# Reading a Nanobody Interface on a Parabasalid Sm Protein

Target, the Sm protein from Parabasalia (possibly one domain of it): MSEKPMPQDYIRLSMEKRVKVKVQEGQELEGVLHAYDEHYNIILGDVLESIMGLDKNGKFIPVRQNQIDMLFVRGDRIVSIATI

Starting binder, a nanobody: QVQLQESGGGLVQAGGSLRLSCAASGSISSSNVMGWYRQAPGKEREFVAGIATGIYIKYADSVKGRFTISRDNAKNTVYLQMNSLKPEDTAVYYCAVNTGSMVSFKDINEAEYNYWGQGTQVTVSS

In silico complex, binder last:
Amino acid sequence: MSEKPMPQDYIRLSMEKRVKVKVQEGQELEGVLHAYDEHYNIILGDVLESIMGLDKNGKFIPVRQNQIDMLFVRGDRIVSIATI
Amino acid sequence: QVQLQESGGGLVQAGGSLRLSCAASGSISSSNVMGWYRQAPGKEREFVAGIATGIYIKYADSVKGRFTISRDNAKNTVYLQMNSLKPEDTAVYYCAVNTGSMVSFKDINEAEYNYWGQGTQVTVSS
């Protein structure tokens, strides 16, 4: 499926909004988008980090969650970004 | 592997200025998170300032407007310009780098890939 970073126009319009970021290796992040650069490196604030796993029925669910005040994420780890 | 060396600490009177430097040896890039932390006697180490991806900068509230972090990628060096120093700024100042792909700025216990300098003493006399 998609492994490409978002186009810069979309990420620019997501500035200072709460976004859901899917990253490689089964992690999801929810936080406020504070900054990005030309390589799609991003800064998130007020972050809920979710480590995803499968339940008994094969559904993806969070199996561990962490709160993080400010998080840098390198763009090559990002699968998708969506406003909430 | 990264090794960090702080310099520029010393004794200064209140209201004075100091500029700290942190030279890195080894591979770093503009995407690494670099920052300054400090620890006063009897206190926990606390975040002072951090910089990532060129100009993305965060300061602790207690130093905003007085301290400026900057980075020279060609020299693999991060700087902390400290102005209007107060006695409560007295501490050992540490430079840190995180080379991971997901890095917390303020919660160093959560980061997997921190490198730390040995620290430089800053003492502000009243």
């Amino acid at each position: 499926m998609s492994e490409k970073p978002m186009p810069q126009d979309y990420i620019r319009l997501s500035m200072e909004k709460r976004v859901k970021v899917k990253v490689q290796e089964g992690q999801e992040l929810e936080g406020v988008l504070h900054a990005y650069d030309e390589h799609y490196n991003i800064i998130l604030g007020d972050v809920l980090e979710s480590i995803m796993g499968l339940d008994k029925n094969g559904k993806f669910i969070p199996v561990r969650q962490n709160q993080i005040d400010m998080l840098f994420v390198r763009g090559d780890r990002i699968v998708s970004i969506a406003t909430i | 592997q990264v090794q960090l060396q702080e310099s520029g600490g010393g004794l200064v009177q209140a209201g004075g200025s100091l500029r700290l430097s942190c030279a890195a040896s080894g591979s770093i890039s503009s995407s690494n998170v670099m920052g300054w932390y400090r620890q006063a006697p009897g206190k926990e180490r606390e975040f002072v300032a951090g910089i990532a991806t060129g100009i993305y900068i965060k300061y602790a509230d207690s130093v905003k407007g007085r301290f400026t972090i900057s980075r020279d990628n060609a020299k693999n060096t991060v700087y902390l310009q400290m102005n209007s120093l107060k006695p409560e700024d007295t501490a050992v100042y540490y430079c840190a780098v995180n080379t991971g792909s997901m890095v917390s700025f303020k919660d160093i216990n959560e980061a997997e890939y921190n490198y730390w300098g040995q620290g430089t003493q800053v003492t502000v006399s009243s």

Residues are numbered sequentially along each chain, not by an antibody scheme. Sm proteins are best known for forming ring-shaped assemblies that bind RNA.

The target site is largely nonpolar. Phe72 sits among Leu29, Ala35, Ile43, Met70 and Val73, while Asp37, Asn41, Asp69, Arg74 and Arg77 add polar and charged groups. In the starting binder, Val33 of CDR1 and Thr53 of CDR2 touch target Phe72. CDR3 does much of the rest: Val103 and Phe105 pair backbone to backbone with target Phe72 and Met70, and Lys106 forms a salt bridge with target Asp69.

Every structure and every outcome below is computed, not measured, so whether any of these designs really binds is unknown.

## 1. Leucine in place of Met102

Met102 lies in CDR3. What happens when its long, flexible side chain gives way to leucine, also nonpolar but shorter and branched?

Result: Predicted binding is reduced, and the starting binder remains the running best. Met102 rests against target Leu29 and Val73. The model finds no dependable placement for Leu102, so its new contacts cannot be read. Methionine's longer reach may suit this spot better.

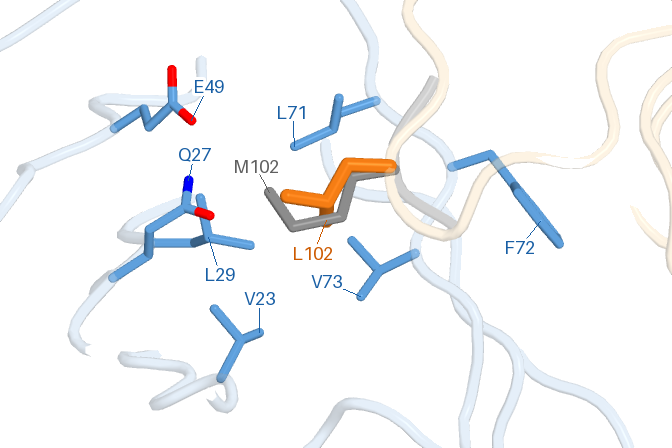
Leucine in place of Met102, with the old side chain gray, the new one orange and target residues, including Leu29 and Val73, blue. Each close-up shows one of several predicted models, with close polar atoms joined by dashes; the text counts only contacts that most of the models share.

## 2. Arginine in place of Ala52

Ala52 is a small residue in CDR2. Can the site take a long, positively charged side chain here?

Result: The substitution is predicted to be harmful and is not kept. Ala52 only grazes target Ile43 and Phe72, and Arg52 has no reliably modelled position. A likely reason is that a bulky charge is poorly suited to these nonpolar neighbors.

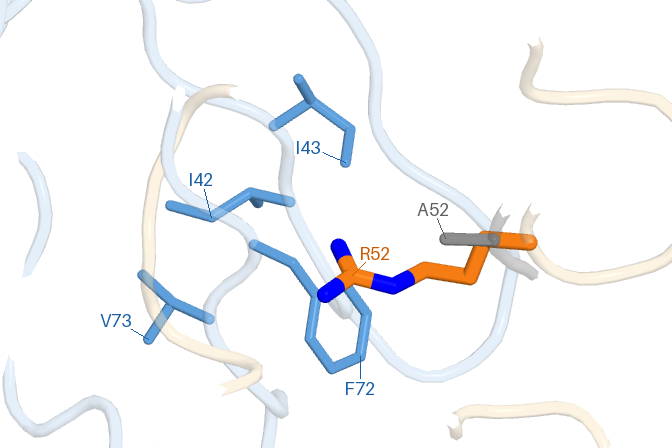
Arginine in place of Ala52, laid onto the earlier design's pose near target Ile43 and Phe72.

## 3. Arginine in place of Gly100

Gly100 sits in CDR3 and has no side chain. What does a large, charged one do in its place?

Result: This is a predicted loss, so the running best stands. The glycine makes only slight contact with target Phe72, and the arginine cannot be placed with confidence. Its size and charge may both be unwelcome, though the contacts cannot separate the two.

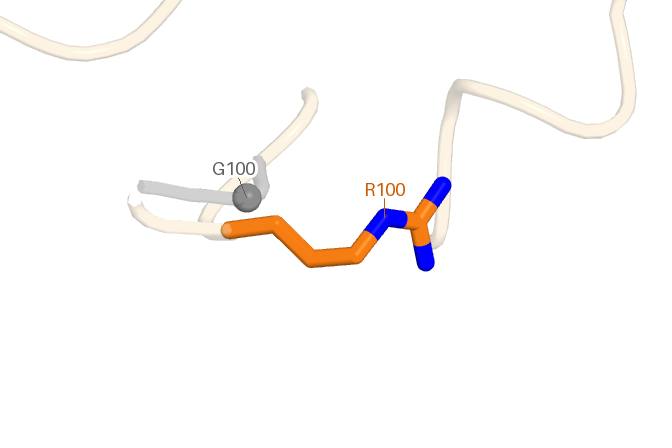
Arginine in place of Gly100, with no target residue close enough to be drawn.

## 4. Threonine in place of Val33

Val33 belongs to CDR1. Threonine is similar in size but carries a hydroxyl group. Does that polarity matter?

Result: Predicted binding is reduced, and valine stays. Val33 packs against target Phe72, whereas the candidate's pose is too uncertain to show what Thr33 touches. The added polarity probably sits less comfortably against an aromatic ring.

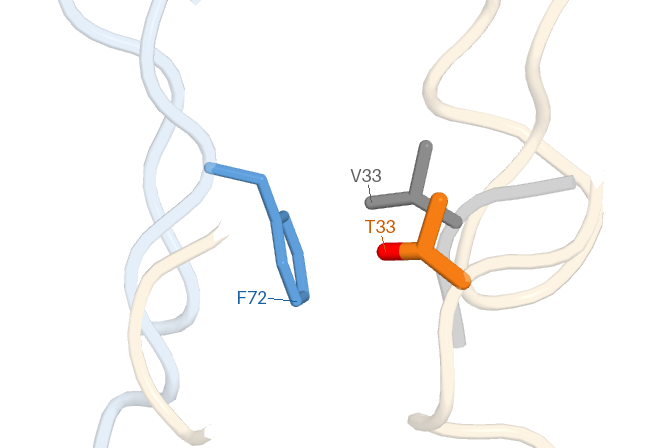
Threonine in place of Val33, beside target Phe72.

## 5. Leucine in place of Phe105

Phe105 is in CDR3. What if its aromatic ring is exchanged for a smaller, nonpolar leucine?

Result: Predicted binding is improved, and this candidate becomes the running best. Phe105 touches target Ile43, Met70 and Phe72. Leu105 keeps all three, adds Leu71, and preserves the backbone pairing with Met70. Elsewhere Ala52 now packs on Phe72, Thr53 hydrogen-bonds to Asp37 and Ile55 meets Ala35, while Tyr56, Lys58 and Ser101 each lose a contact. The smaller side chain may simply fit this nonpolar patch more easily.

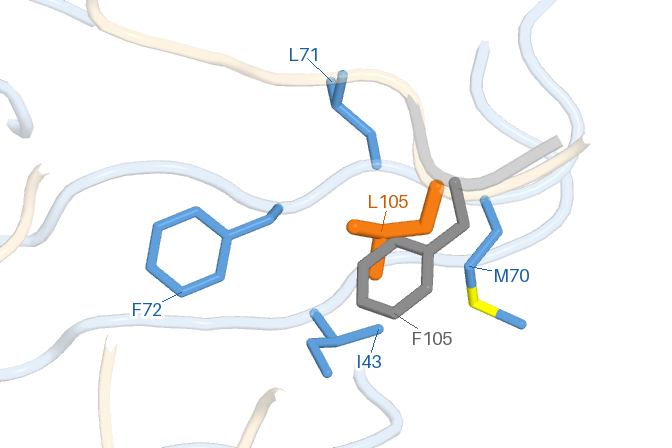
Leucine in place of Phe105, among target Ile43, Met70, Leu71 and Phe72.

## 6. Valine in place of Ala52

Position 52 returns, now with a modest, uncharged enlargement. Is valine acceptable where alanine sits?

Result: The substitution is predicted to be harmful, so alanine remains. Both residues pack on target Phe72. Around them, however, Thr53 loses its hydrogen bond to Asp37 and its contact with Asn41, and Ile55 leaves Tyr36; Ser101 gains Arg74. Since valine is nonpolar, size may be what counts against it.

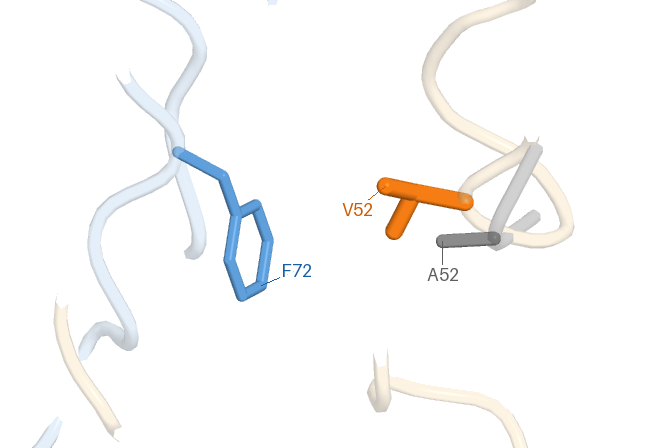
Valine in place of Ala52, with the old binder laid onto the new pose at target Phe72.

## 7. Phenylalanine in place of Ile55

Ile55 is a CDR2 residue. Would a larger, aromatic side chain serve as well?

Result: Predicted binding is greatly reduced, and isoleucine is kept. Ile55 reaches target Ala35, Tyr36, Asn41, Ile42, Ile43 and Phe72, so a broad set of contacts is at stake. No trustworthy pose emerges for Phe55. The ring may be too bulky for the space isoleucine fills.

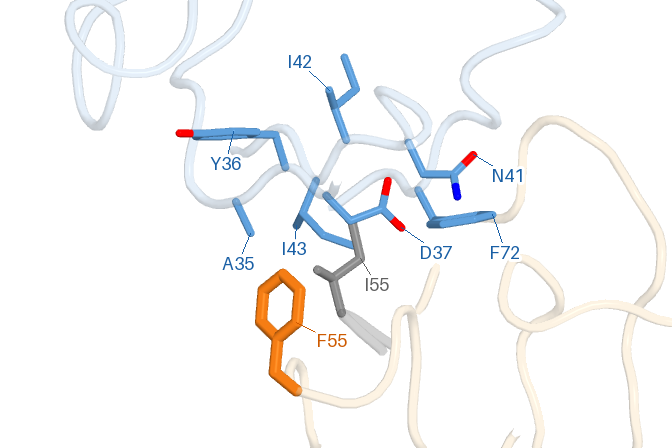
Phenylalanine in place of Ile55, near target residues including Tyr36, Asn41, Ile43 and Phe72.

## 8. Tryptophan in place of Thr99

Thr99 lies early in CDR3. What does the largest aromatic side chain offer here?

Result: A predicted loss; threonine stays. The backbone of residue 99 hydrogen-bonds to target Arg74 in both versions, and the tryptophan side chain shows no added contact. Thr53 gives up its hydrogen bond to Asp37, while Ile55 loses Ile42 and Ile43. Gains by Thr53, Ser101 and Val103 do not offset this in the prediction. The added bulk may disturb neighbors without earning contacts itself.

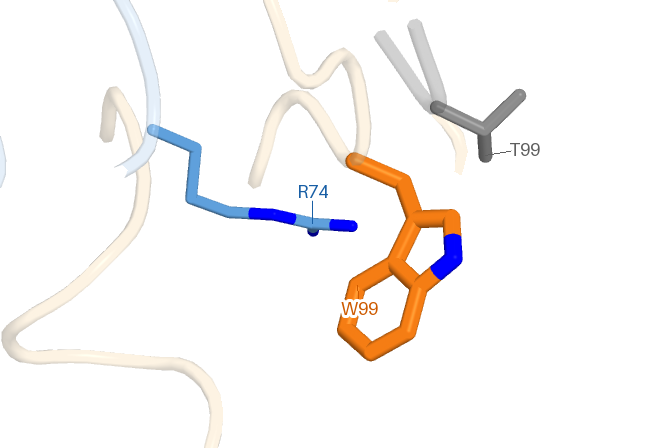
Tryptophan in place of Thr99, beside target Arg74.

## 9. Tyrosine in place of Ile55

Position 55 is tested again, with a ring that also carries a hydroxyl group. Does the polar group change the picture?

Result: Predicted binding is reduced, and the running best is unchanged. Isoleucine's six target contacts shrink to two, Tyr36 and Asp37. Hydrogen bonds from Thr53 to Asp37, from the backbone of Thr99 to Arg74, and from Ser101 to Glu25 also disappear, although Ser101 and Val103 gain packing. Again, a bulky aromatic seems a poor replacement for compact isoleucine.

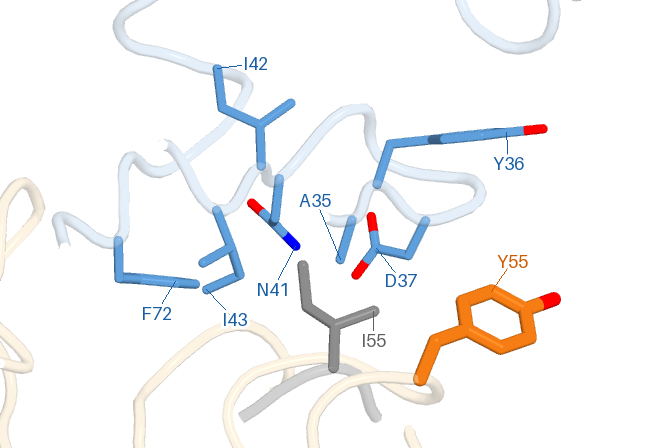
Tyrosine in place of Ile55, with target residues including Tyr36, Asp37 and Ile43.

## 10. Serine in place of Thr53

Thr53 is in CDR2. Serine keeps the hydroxyl group but drops a methyl. Is that methyl important?

Result: Predicted binding is essentially unchanged. The substitution looks harmless but is not carried forward. The hydrogen bond to target Asp37 survives, while packing moves from Asn41 to Phe72. Tyr56 gains Met70, and the Thr99 backbone loses its bond to Arg74. Retaining the hydroxyl group may explain why so little changes.

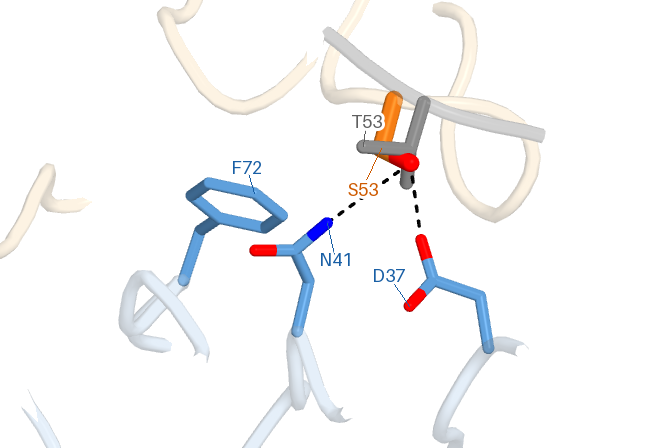
Serine in place of Thr53, near target Asp37, Asn41 and Phe72.

## 11. Arginine in place of Tyr56, with glutamate in place of Leu105

This candidate puts a positive charge in CDR2 and a negative one in CDR3. Can the site accept the pair?

Result: Together they bring a large predicted loss, and neither is kept. Tyr56 packs on target Phe72, while Leu105 covers Ile43, Met70, Leu71 and Phe72. The model gives no settled pose for the replacements. Charges facing a nonpolar surface are a plausible cause, but this candidate cannot say which substitution does more damage.

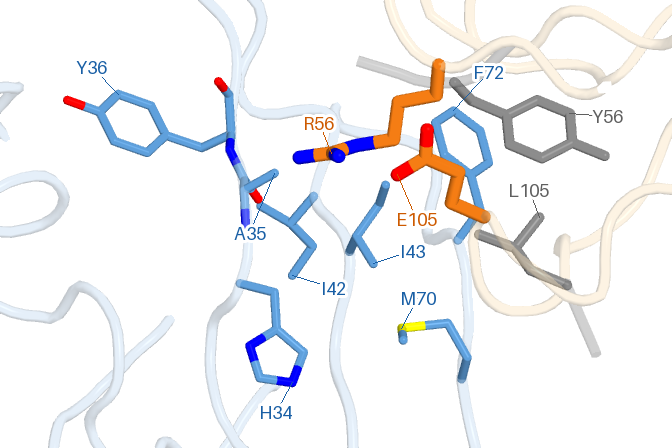
Arginine in place of Tyr56 and glutamate in place of Leu105, laid onto the earlier design's pose near target Ile43, Met70 and Phe72.

## 12. Tyrosine in place of Ser29

Ser29 is a small CDR1 residue. Could a large aromatic find more to hold?

Result: Predicted binding is reduced, and serine stays. Ser29 only brushes target Arg74 and Asp76; Tyr29 packs properly on Arg74, and Ser101 gains that residue too. Against this, Thr53 loses Asn41 and Ser101 loses its hydrogen bond to Glu25. The added bulk may cost more than its one firm contact returns.

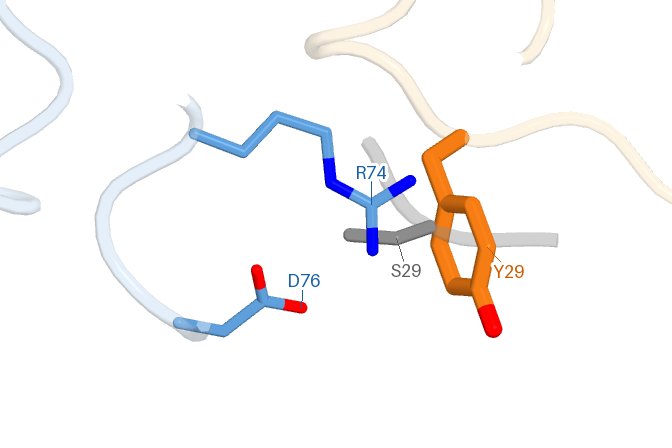
Tyrosine in place of Ser29, beside target Arg74 and Asp76.

## 13. Alanine in place of Ser101

Ser101 is in CDR3. What happens if its hydroxyl group is removed?

Result: A predicted gain, and the candidate becomes the running best. Ser101 hydrogen-bonds to target Glu25 and Arg77; Ala101 gives up those bonds but still packs on both residues. The backbone pairing with Arg74 is intact. Perhaps the hydroxyl group costs more to bury than its hydrogen bonds repay.

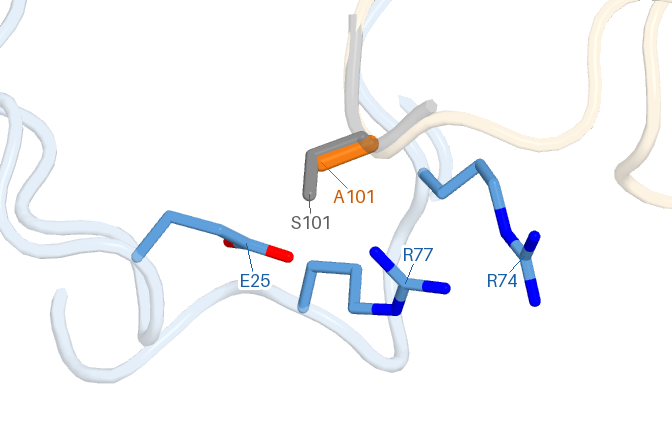
Alanine in place of Ser101, among target Glu25, Arg74 and Arg77.

## 14. Leucine in place of Ser31, with glycine in place of Thr53

One substitution adds a nonpolar side chain in CDR1; the other removes a side chain from CDR2. How does the pair fare?

Result: Predicted binding is improved, and both changes enter the running best. Ser31 packs on target Arg74. Leu31 instead spans Ala35, Tyr36, Asp37, Asn41, Ile42, Ile43 and Phe72. Gly53 barely meets Ile43, giving up Thr53's hydrogen bond to Asp37, but Ser29 now bonds to Asp37. Val33 and Ala52 lose Phe72 as Val103 gains it. Leucine's nonpolar bulk likely suits this surface, though the two effects are not separated.

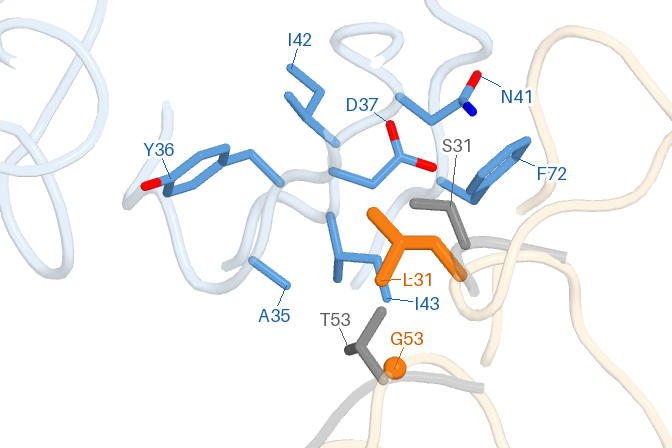
Leucine in place of Ser31 and glycine in place of Thr53, with the old binder laid onto the new pose near target Tyr36, Ile43 and Phe72.

## 15. Serine in place of Gly54

Gly54, in CDR2, has no steady contact with the target. Does a small polar side chain give it a use?

Result: The substitution is predicted to be harmful, so glycine remains. Ser54 packs on target Asp37, and its backbone forms a hydrogen bond there. Yet Lys106 loses its packing on Asp69. The contacts do not clearly explain why the balance is unfavorable.

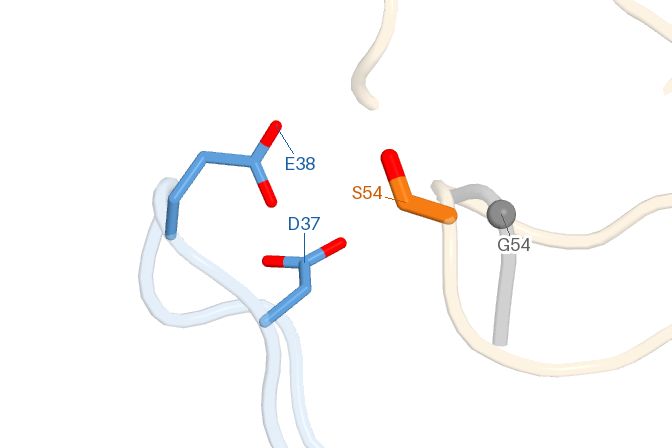
Serine in place of Gly54, with the old binder laid onto the new pose near target Asp37 and Glu38.

## 16. Aspartate in place of Asn32

Asn32 is in CDR1. Aspartate is nearly the same size but negatively charged. Is the charge tolerated?

Result: Predicted binding is reduced, and asparagine stays. Asn32 lightly touches target Phe72, and Asp32 packs on it. But the whole pose shifts: Ser29 loses its hydrogen bond to Asp37, and Leu31 loses Ala35 and Tyr36, despite new contacts from Val33, Ala52 and Gly54. A negative charge beside an aromatic ring may be part of the problem.

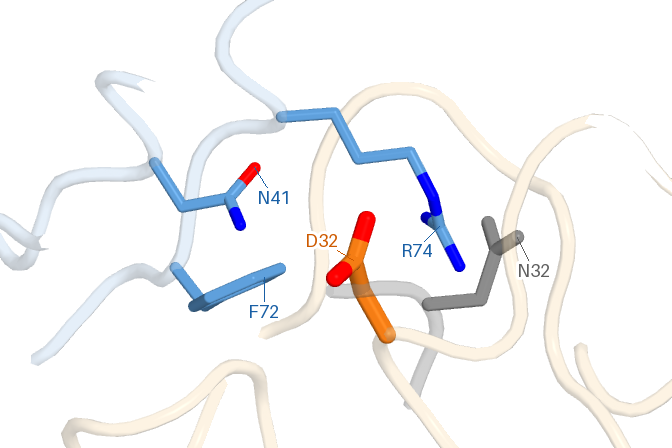
Aspartate in place of Asn32, with the old binder laid onto the new pose near target Asn41, Phe72 and Arg74.

## The overall best

The best design carries leucine at 105, alanine at 101, leucine at 31 and glycine at 53. Its predicted binding is far better than the starting binder's, and its modelled interface is confident.

Final binder: QVQLQESGGGLVQAGGSLRLSCAASGSISSLNVMGWYRQAPGKEREFVAGIAGGIYIKYADSVKGRFTISRDNAKNTVYLQMNSLKPEDTAVYYCAVNTGAMVSLKDINEAEYNYWGQGTQVTVSS

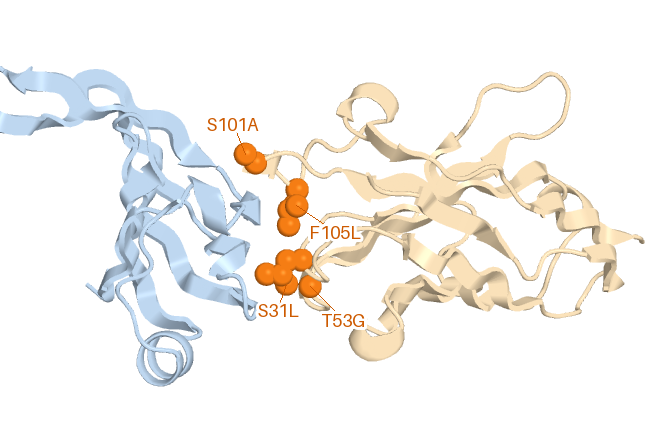
The whole final complex, with the target pale blue, the binder pale orange and the side chains that differ from the start shown as orange spheres.

## What this target wants from a binder

The predictions favor compact, nonpolar side chains over the surface around target Ile43, Met70 and Phe72. Leucine at 105 is preferred to phenylalanine, and isoleucine at 55 to either aromatic tried. Leucine at 31 covers much of the same surface, but its benefit was seen only alongside glycine at 53. Methionine at 102 is favored over leucine against target Leu29 and Val73.

Small residues are favored at 29, 52, 54, 99, 100 and 101, where every larger replacement tried was predicted to be worse. At 101, alanine is better still than serine. Position 53 looks forgiving: serine matches threonine, and glycine is accepted together with leucine at 31.

CDR3 should keep its backbone pairing with target Arg74, Phe72 and Met70, and lysine at 106 its salt bridge with Asp69. The predictions advise against adding charge at 32, 52 or 100, and against the charged pair at 56 and 105, whose separate effects remain unknown. Nor does a new contact guarantee a gain: serine at 54 and tyrosine at 29 both add one and still lose ground.